Reshaping a nanobody's grip on a bacterial RNA-binding protein

The target is an RNA-binding protein from Bacteroidota, and the chain used here may be only one domain of it. The binder is a nanobody, a single antibody domain that reaches its target through loops called CDRs. Residues are numbered sequentially along each chain as shown. All the structures and binding outcomes described here were computed; none was measured in a laboratory.

Target sequence: MKSKIRKFEPQSVSKVLDEIIQSKALNNGITNARINELWFKLMGNNIFNYTEKISLKGKTLFVSLNNAALREELNYGKERIKKMINDQLGKETIGKVVLC

Starting nanobody sequence: QVQLVESGGGLVQAGGSLRLACIASGRTSSINAVAWFRQAPGKEREFVAAINFVLEVTYYGESVKGRFTISRDNAKNTVYLQMNRLKPEDTAVYFCAASTAKVGLLRNQNIYDFWGQGTQVTVSS

The predicted pose of the binder on its target:
């Protein structure tokens, strides 16, 4: 039984690059939205009033908080925060948590 | 729904140790943090220590850091405050308090919904 012959159509370098960029952007967007949802689910609704911005850059999760005392409080627990989010994602998406 | 009972208070000489217990009963599964506060006569209530069950971390007031240790029983219904190298200025009524908040300003007494009746600790010179 013969395997299915792949269709070989030349694509421009520009089109291939666009498809790679769009696919990576979509995956990053889905991951960022999921992490944002998980932050509030796992930390509770009180954290909403203190959270200014959440962004994942590479494997580093940046969370901007508008209260210095809370930032210090959570900083003691950042390894636990990392584990809780990664457990929900099912893989080690986050390598480091930075509270800023 | 949640009841907190403190025990272990008493009279001790300066330099000594006491171990306080905060025993919770009722619907304790909703509790995410426990703290100890203290109040000396004529003074405002002061934060002593807290343990956050969600983040699995402990917090201490500056005046007790290095001398006091807060810990949780594996059964998850008792929180201890080990007080070492006690000073006369540690004399106060000690209260345990519990919160359902997963995070928040744990030093702020207003986040705690349940409070014990308090136990007297007296440190003589």
């Amino acid at each position: 039984m013969k395997s299915k012959i792949r269709k070989f159509e030349p694509q421009s370098v520009s089109k291939v690059l666009d498809e790679i960029i769009q696919s990576k952007a979509l995956n990053n967007g889905i991951t960022n939205a999921r992490i944002n949802e998980l932050w509030f689910k796992l930390m509770g609704n009180n954290i909403f009033n203190y959270t200014e911005k959440i962004s994942l850059k590479g494997k580093t999760l940046f969370v901007s908080l508008n209260n210095a005392a809370l930032r210090e409080e959570l900083n003691y627990g950042k390894e636990r925060i990392k584990k809780m989010i990664n457990d929900q994602l099912g893989k080690e998406t986050i390598g480091k948590v930075v509270l800023c | 729904q949640v009841q907190l009972v403190e025990s272990g208070g008493g009279l001790v000489q300066a330099g000594g140790s006491l171990r306080l217990a905060c025993i919770a009963s009722g619907r304790t599964s909703s509790i995410n943090a426990v703290a100890w506060f203290r109040q000396a006569p004529g003074k405002e209530r002061e934060f002593v220590a807290a343990i956050n069950f969600v983040l699995e971390v402990t917090y201490y007031g500056e005046s007790v850091k290095g001398r006091f240790t807060i810990s949780r029983d594996n059964a998850k219904n008792t929180v201890y405050l080990q007080m070492n190298r006690l000073k006369p200025e540690d004399t106060a009524v000690y209260f345990c308090a519990a919160s359902t908040a997963k995070v928040g300003l744990l030093r702020n007494q207003n986040i705690y919904d349940f409070w014990g009746q308090g136990t007297q600790v007296t440190v003589s010179s």

In the starting model, the nanobody laid its second and third CDRs across a largely helical surface of the target. From CDR2, the binder's Val54 made a backbone hydrogen bond to the target's Arg80 and rested against Met84, while Leu55 touched Met43 and Ile81. Glu56 formed a salt bridge with Arg80. Val57 lay against Tyr76, and Tyr59 contacted both Glu73 and Tyr76, its side chain hydrogen-bonding to the backbone of Glu73. From CDR3, Lys102 hydrogen-bonded to the backbone of Lys41 and lay along Met43 and Gly44. Val103 sat among Met43, Ile47 and Leu74, Leu105 against Ala69 and Leu70, and Leu106 against Glu73, to which its backbone also hydrogen-bonded. This design was the first current lead, and each step below applied its mutations to whichever design was then the lead.

The first step assessed binding to the target for the Glu56→Ala/Tyr59→Lys/Ala101→Gln/Leu106→Phe variant; it was predicted to bind far less strongly than the current lead, which was kept. Ala56 lost the salt bridge with the target's Arg80, and Lys59 kept contact with Glu73 but not Tyr76. Phe106 lost the backbone hydrogen bond to Glu73 and nearly all its contact there. Gln101 did gain a hydrogen bond to Asn46. The lost charge pairing probably hurt, but the four mutations cannot be separated.

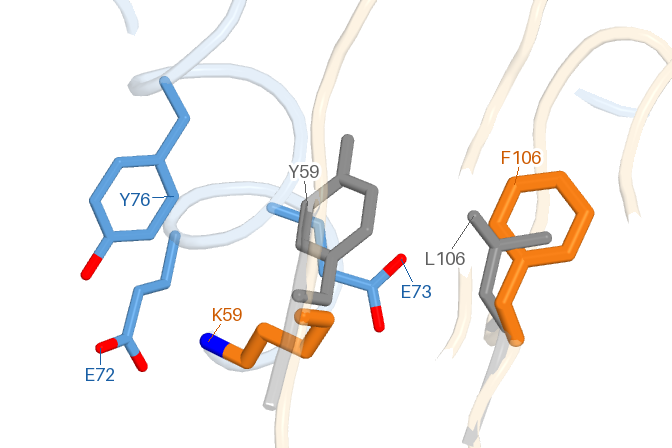
Tyr59→Lys and Leu106→Phe beside the target's Glu72, Glu73 and Tyr76, with the old side chains in gray, the new ones in orange and the target's residues in blue. Dashes in these pictures mark polar contacts in a single prediction; only those that persist from model to model count as bonds in the text.

The next step changed one CDR2 residue. The Tyr59→Trp variant was predicted to bind the target about as well as the current lead, so it was not carried forward. Tyr59 had used its side chain to hydrogen-bond to the backbone of the target's Glu73; Trp59 gave that up, but still lay against Tyr76 and now touched Glu72. A plausible reading is that a second large aromatic side chain made up for the missing hydrogen bond.

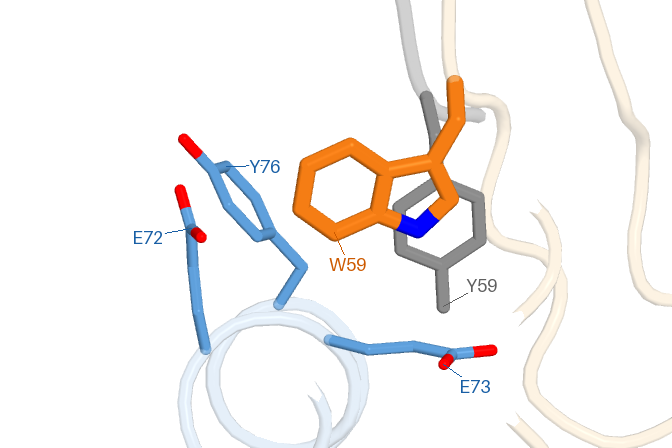
Tyr59→Trp beside the target's Glu72, Glu73 and Tyr76.

Per the model, binding after Glu56→Arg/Tyr59→Leu/Val103→Ala/Leu106→Met, relative to the current lead, moved sharply downward, and the lead stayed as it was. Arg56 placed a positive charge close to the target's own positive Arg80, where Glu56 had made a salt bridge. Ala103 kept only Ile47 of Val103's three contacts, though its backbone gained a hydrogen bond to Asn46. Leu59 still touched Glu73 and Tyr76, and Met106 kept its backbone hydrogen bond to Glu73. Repulsion between like charges is a likely contributor, but the group gives no way to measure its share.

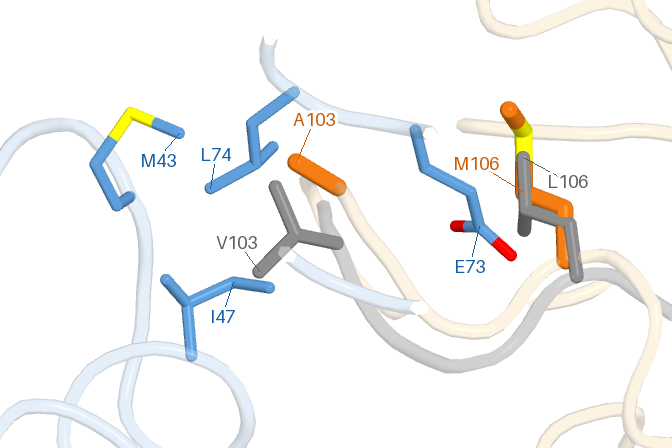
Val103→Ala and Leu106→Met beside the target's Met43, Ile47, Glu73 and Leu74.

One of the CDR3 mutations from the first step was then tried alone. With Leu106→Phe engineered into the binder, the target was predicted to find it a looser partner, and the mutation was dropped. Leu106 had rested on the target's Glu73 and hydrogen-bonded to it through its backbone; Phe106 hardly made contact. Nearby, Tyr59 lost its hydrogen bond to Glu73 and its contact with Tyr76, while the binder's Arg107 gained a salt bridge with Glu73. The larger ring probably fitted this spot poorly, and the new salt bridge did not make up for the losses.

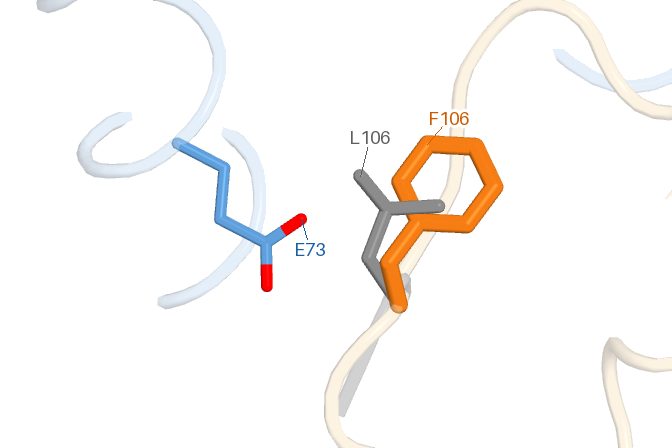
Leu106→Phe beside the target's Glu73.

It was Leu105→Gly that was evaluated next, and the resulting binder was predicted to be a far looser binder of the target than the current lead, which remained in place. Leu105 had lain against the target's Ala69 and Leu70. Glycine has no side chain to replace that greasy contact, which probably explains much of the loss. The model gave no reliable placement for the variant, so its new contacts cannot be described.

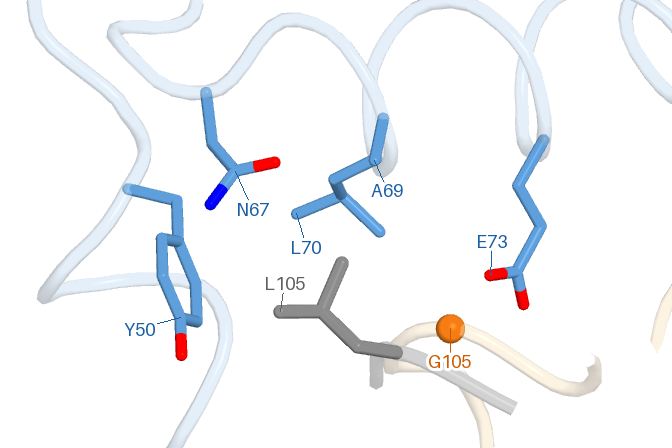
Leu105→Gly in the region of the target's Tyr50, Asn67, Ala69, Leu70 and Glu73.

Val54→Gln/Leu55→Phe/Tyr59→Gly/Leu105→Thr was checked in silico and looked like a severe binder downgrade; none of it was kept. These residues had supplied contacts with the target's Met84, Met43, Ile81, Glu73, Tyr76, Ala69 and Leu70. Gly59 and Thr105 both offer less greasy surface than the residues they replaced, a possible reason for the fall. With four changes at once and no dependable pose, no single one can be blamed.

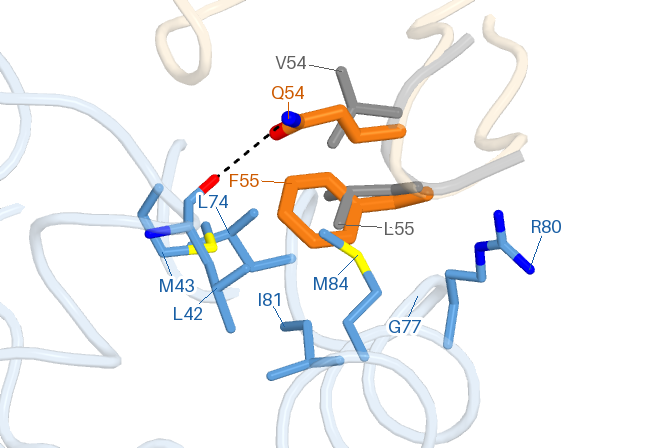
Val54→Gln and Leu55→Phe near the target's Leu42, Met43, Leu74, Gly77, Arg80, Ile81 and Met84.

The following step assessed binding to the target for the Gly104→Arg variant; the variant was predicted to bind far less strongly than the current lead, and Gly104 was retained. This CDR3 glycine had only grazed the target's Leu70 and Glu73. Arginine could in principle pair with the negative charge of Glu73, but the model did not settle on a pose showing that. The likeliest reason for the loss is size: a long side chain where there had been none.

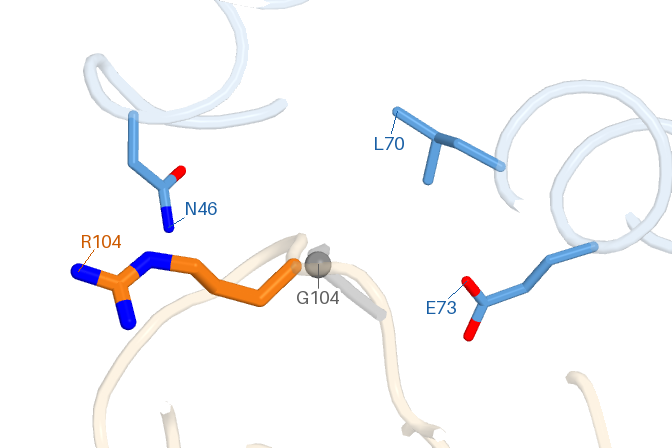
Gly104→Arg near the target's Asn46, Leu70 and Glu73.

The Leu55→Phe/Val103→Ser/Leu105→Ala/Leu106→Met variant was predicted to bind the target far worse, and the current lead was unchanged. Before the mutations, Leu55, Val103 and Leu105 had together covered the target's Met43, Ile47, Ala69, Leu70, Leu74 and Ile81. Ser103 is more polar than valine and Ala105 smaller than leucine, so weaker greasy contact is a reasonable suspicion. The pose was too uncertain to confirm it or to divide the loss among the four.

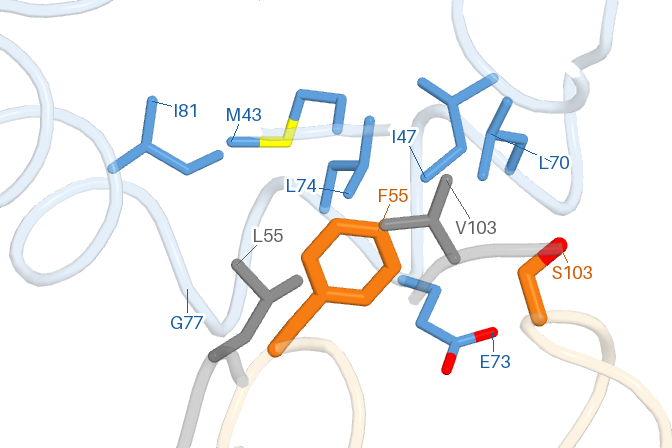
Leu55→Phe and Val103→Ser near the target's Met43, Ile47, Leu70, Glu73, Leu74, Gly77 and Ile81.

Per the model, binding after Val103→Lys, relative to the current lead, moved far downward, so valine stayed. Val103 had been nestled among the target's Met43, Ile47 and Leu74, all nonpolar. A charged lysine is poorly suited to such surroundings, and this probably accounts for the result. Where the lysine would go instead is unknown, because no trustworthy pose emerged.

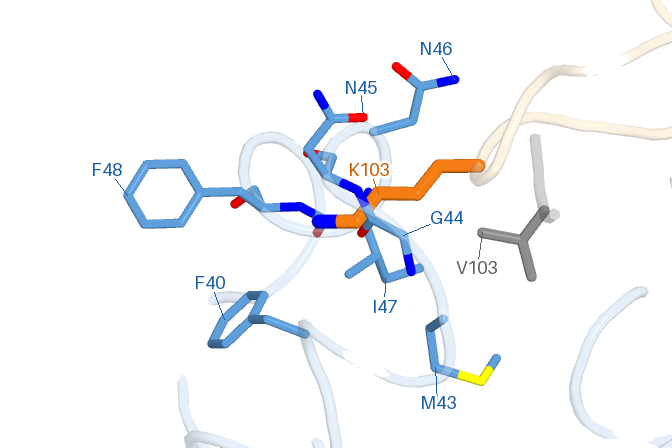
Val103→Lys, laid onto the earlier design's pose, near the target's Phe40, Met43, Gly44, Asn45, Asn46, Ile47 and Phe48.

With Leu55→Phe/Glu56→Ala/Gly104→Tyr/Leu105→Phe engineered into the binder, the target was predicted to find it a far looser partner, and all four mutations were set aside. The set removed the Glu56 salt bridge with the target's Arg80 and put a bulky ring at position 104, where arginine alone had already been costly. Either change could have contributed. The model found no firm pose, and the result says nothing definite about Phe55 or Phe105 on their own.

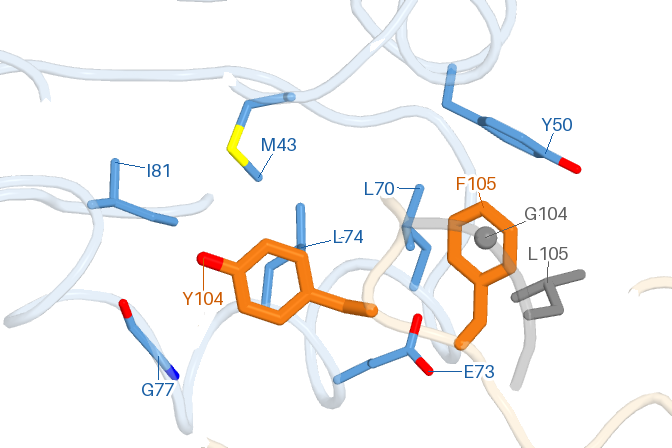
Gly104→Tyr and Leu105→Phe, laid onto the earlier design's pose, near the target's Met43, Tyr50, Leu70, Glu73, Leu74, Gly77 and Ile81.

It was Val103→Asn that was evaluated next, and the resulting binder was predicted to be a far looser binder of the target than the current lead, which held its place. Here the pose was clear. Asn103 hydrogen-bonded through its side chain to the backbone of the target's Met43 and through its own backbone to Asn46, yet it lost Val103's contacts with Ile47 and Leu74. In CDR2, Leu55 also lost Ile81, and Glu56 no longer lay against Arg80. The inference is that a polar side chain suits this greasy site badly, even when it finds hydrogen bonds.

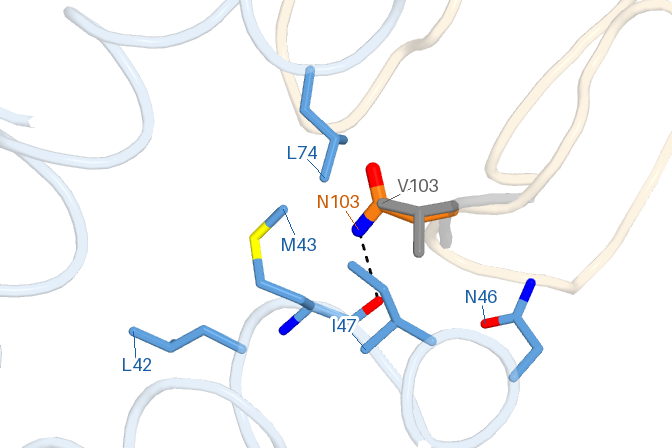
Val103→Asn beside the target's Leu42, Met43, Asn46, Ile47 and Leu74.

Tyr59→Arg was checked in silico and looked like a binder downgrade; tyrosine was kept. Arg59 formed a salt bridge with the target's Glu73, but the hydrogen bond to that residue's backbone and the contact with Tyr76 were gone. Val54 also lost its backbone hydrogen bond to Arg80. Unlike tryptophan, arginine brings no aromatic ring, which may be why its added charge pairing was not enough.

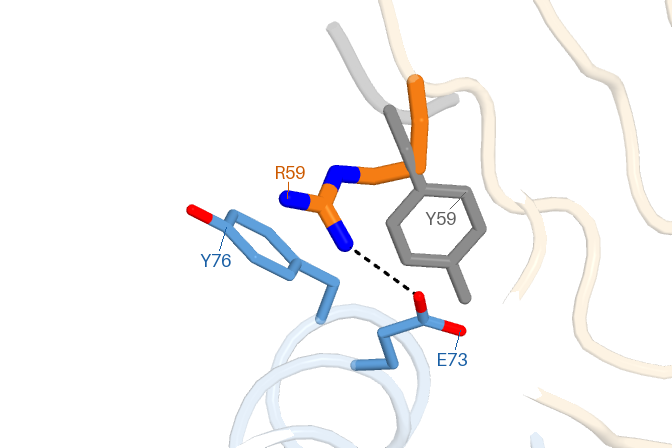
Tyr59→Arg beside the target's Glu73 and Tyr76.

The next step assessed binding to the target for the Lys102→Leu variant; the variant was predicted to bind less strongly than the current lead, and lysine remained. Lys102 had hydrogen-bonded to the backbone of the target's Lys41 and lain along Met43 and Gly44. Leu102 kept only Met43. Leucine's side chain cannot form hydrogen bonds, so the loss of that bond is a likely cause.

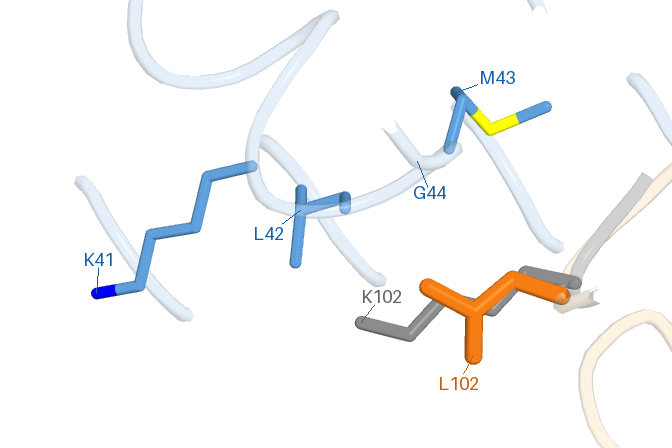
Lys102→Leu beside the target's Lys41, Leu42, Met43 and Gly44.

The Val54→Thr/Val57→Pro/Lys102→His/Leu105→Met variant was predicted to bind the target far worse, and the current lead was kept whole. The four original residues had touched the target at well-separated places, from Met84 and Tyr76 to Met43 and Leu70. No reliable pose was obtained, and nothing in the contacts shows which substitution did the damage.

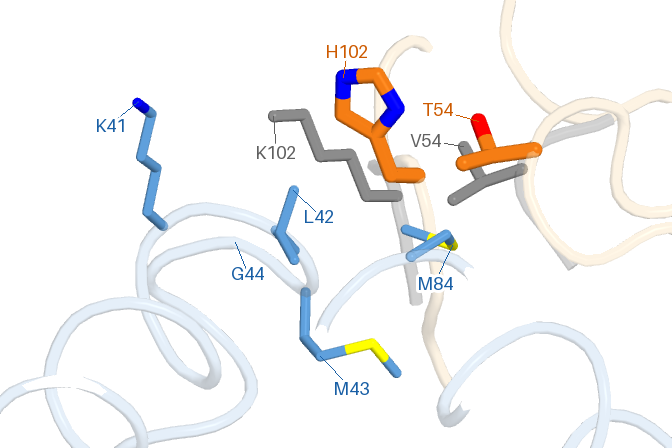
Val54→Thr and Lys102→His, laid onto the earlier design's pose, near the target's Lys41, Leu42, Met43, Gly44 and Met84.

Position 105 was then changed alone. Per the model, binding after Leu105→Phe, relative to the current lead, moved upward, and Phe105 was carried forward in a new lead. Leu105 had touched the target's Ala69 and Leu70; Phe105 held Leu70, reached Tyr50 and Asn67, and gained a backbone hydrogen bond to Glu73. Gly104 gained a backbone hydrogen bond to Glu73 as well, and Leu55 now touched Gly77. The larger aromatic side chain probably helped by covering more of the target, just as glycine at this position had covered less.

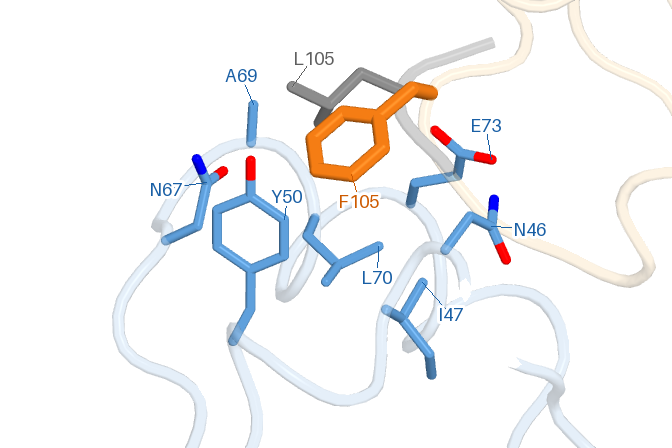
Leu105→Phe beside the target's Asn46, Ile47, Tyr50, Asn67, Ala69, Leu70 and Glu73.

With Asn52→Ser/Lys102→Arg/Arg107→Lys/Ile111→Val engineered into the Phe105 design, the target was predicted to find it a tighter partner, and all four mutations joined the lead. The contacts do not explain this. Lys102 had hydrogen-bonded to the backbone of the target's Lys41 and touched Met43, whereas Arg102 in this model only brushed Asn46. Positions 52, 107 and 111 had no steady contact with the target before or after. The gain belongs to the group, and no member can be singled out.

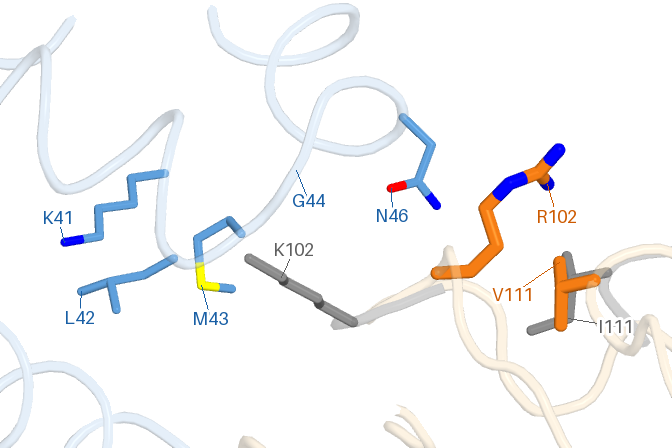
Lys102→Arg and Ile111→Val near the target's Lys41, Leu42, Met43, Gly44 and Asn46.

It was Ala101→Ile that was evaluated next, and the resulting binder was predicted to be a tighter binder of the target than the current lead, so Ile101 was added to it. Ala101 had made no steady contact with the target, and Ile101 only skimmed Asn46. Next to it, Arg102 gained contact with Gly44. The larger, greasier side chain may have helped a little at the edge of the interface, but these modest changes explain the gain only in part.

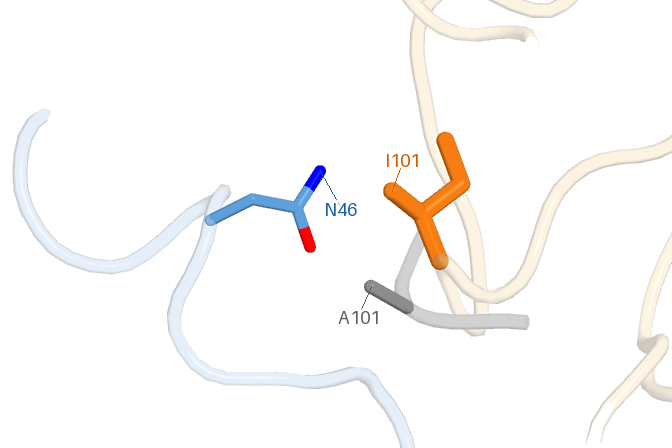
Ala101→Ile beside the target's Asn46.

Gly104→Ala was checked in silico against this newest lead and looked like a severe binder downgrade; glycine was kept. Gly104 had been making a backbone hydrogen bond to the target's Glu73. Ala104 lost it and only grazed Asn46, Leu70 and Glu73, while Leu55 lost contact with Leu74. Alanine adds just one methyl group, so the inference is that there is very little spare room here, in keeping with the earlier failure of arginine.

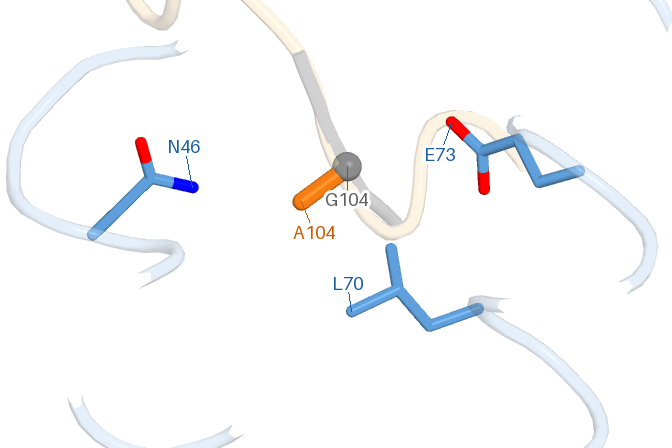
Gly104→Ala beside the target's Asn46, Leu70 and Glu73.

The best design overall was therefore the one reached with Ala101→Ile. It differs from the starting nanobody by Asn52→Ser, Ala101→Ile, Lys102→Arg, Leu105→Phe, Arg107→Lys and Ile111→Val, and it was predicted to bind far better than the start. In its final model, Arg102 is better engaged than when it first appeared: its side chain hydrogen-bonds to the backbone of the target's Leu42, and it lies along Leu42, Met43 and Gly44.

Final nanobody sequence: QVQLVESGGGLVQAGGSLRLACIASGRTSSINAVAWFRQAPGKEREFVAAISFVLEVTYYGESVKGRFTISRDNAKNTVYLQMNRLKPEDTAVYFCAASTIRVGFLKNQNVYDFWGQGTQVTVSS

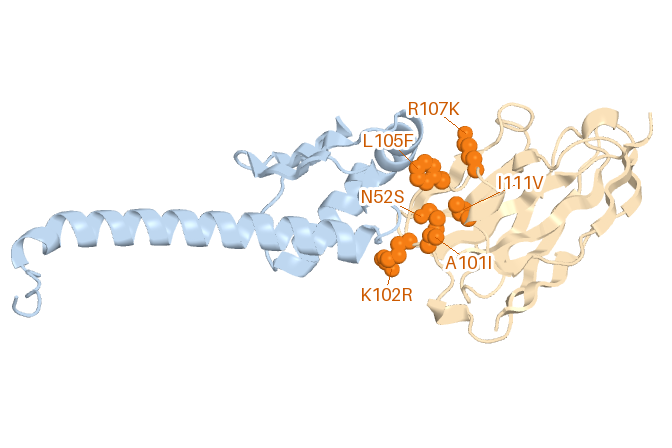
The whole final complex, with the target in pale blue, the binder in pale orange and the side chains that differ from the start shown as orange spheres.

Taken together, the predictions favor a binder that matches this target's greasy patches with nonpolar side chains and keeps its hydrogen bonds and charge pairing around them. The clearest lessons lie in CDR3. Position 103 faces the target's Met43, Ile47 and Leu74 and favors valine; lysine and asparagine were each very costly alone, so charged or polar side chains are best avoided there. Position 104 favors glycine, since both alanine and arginine alone were predicted to do great harm. Position 105 favors a large greasy side chain: phenylalanine was better than leucine, and glycine far worse. Position 106 favors leucine beside Glu73. Phenylalanine weakened predicted binding there, and methionine was tried only within losing groups.

At position 102, a long basic side chain looks suitable along Met43 and Gly44. Leucine was worse than lysine, but arginine arrived with three other mutations, so its own value is unproven. Isoleucine at 101 was favored over alanine, for reasons the contacts only partly show.

In CDR2, position 59 favors a large aromatic side chain against Tyr76. Tyrosine and tryptophan were predicted to be about equal, while arginine was worse despite its salt bridge with Glu73. Glu56 is well matched to the positive Arg80, and neutral or positive replacements are best avoided, though this rests on chemistry and on groups of mutations that failed together. Val54, Leu55 and Val57 were also changed only in losing groups. Keeping them is the cautious choice, not a demonstrated need.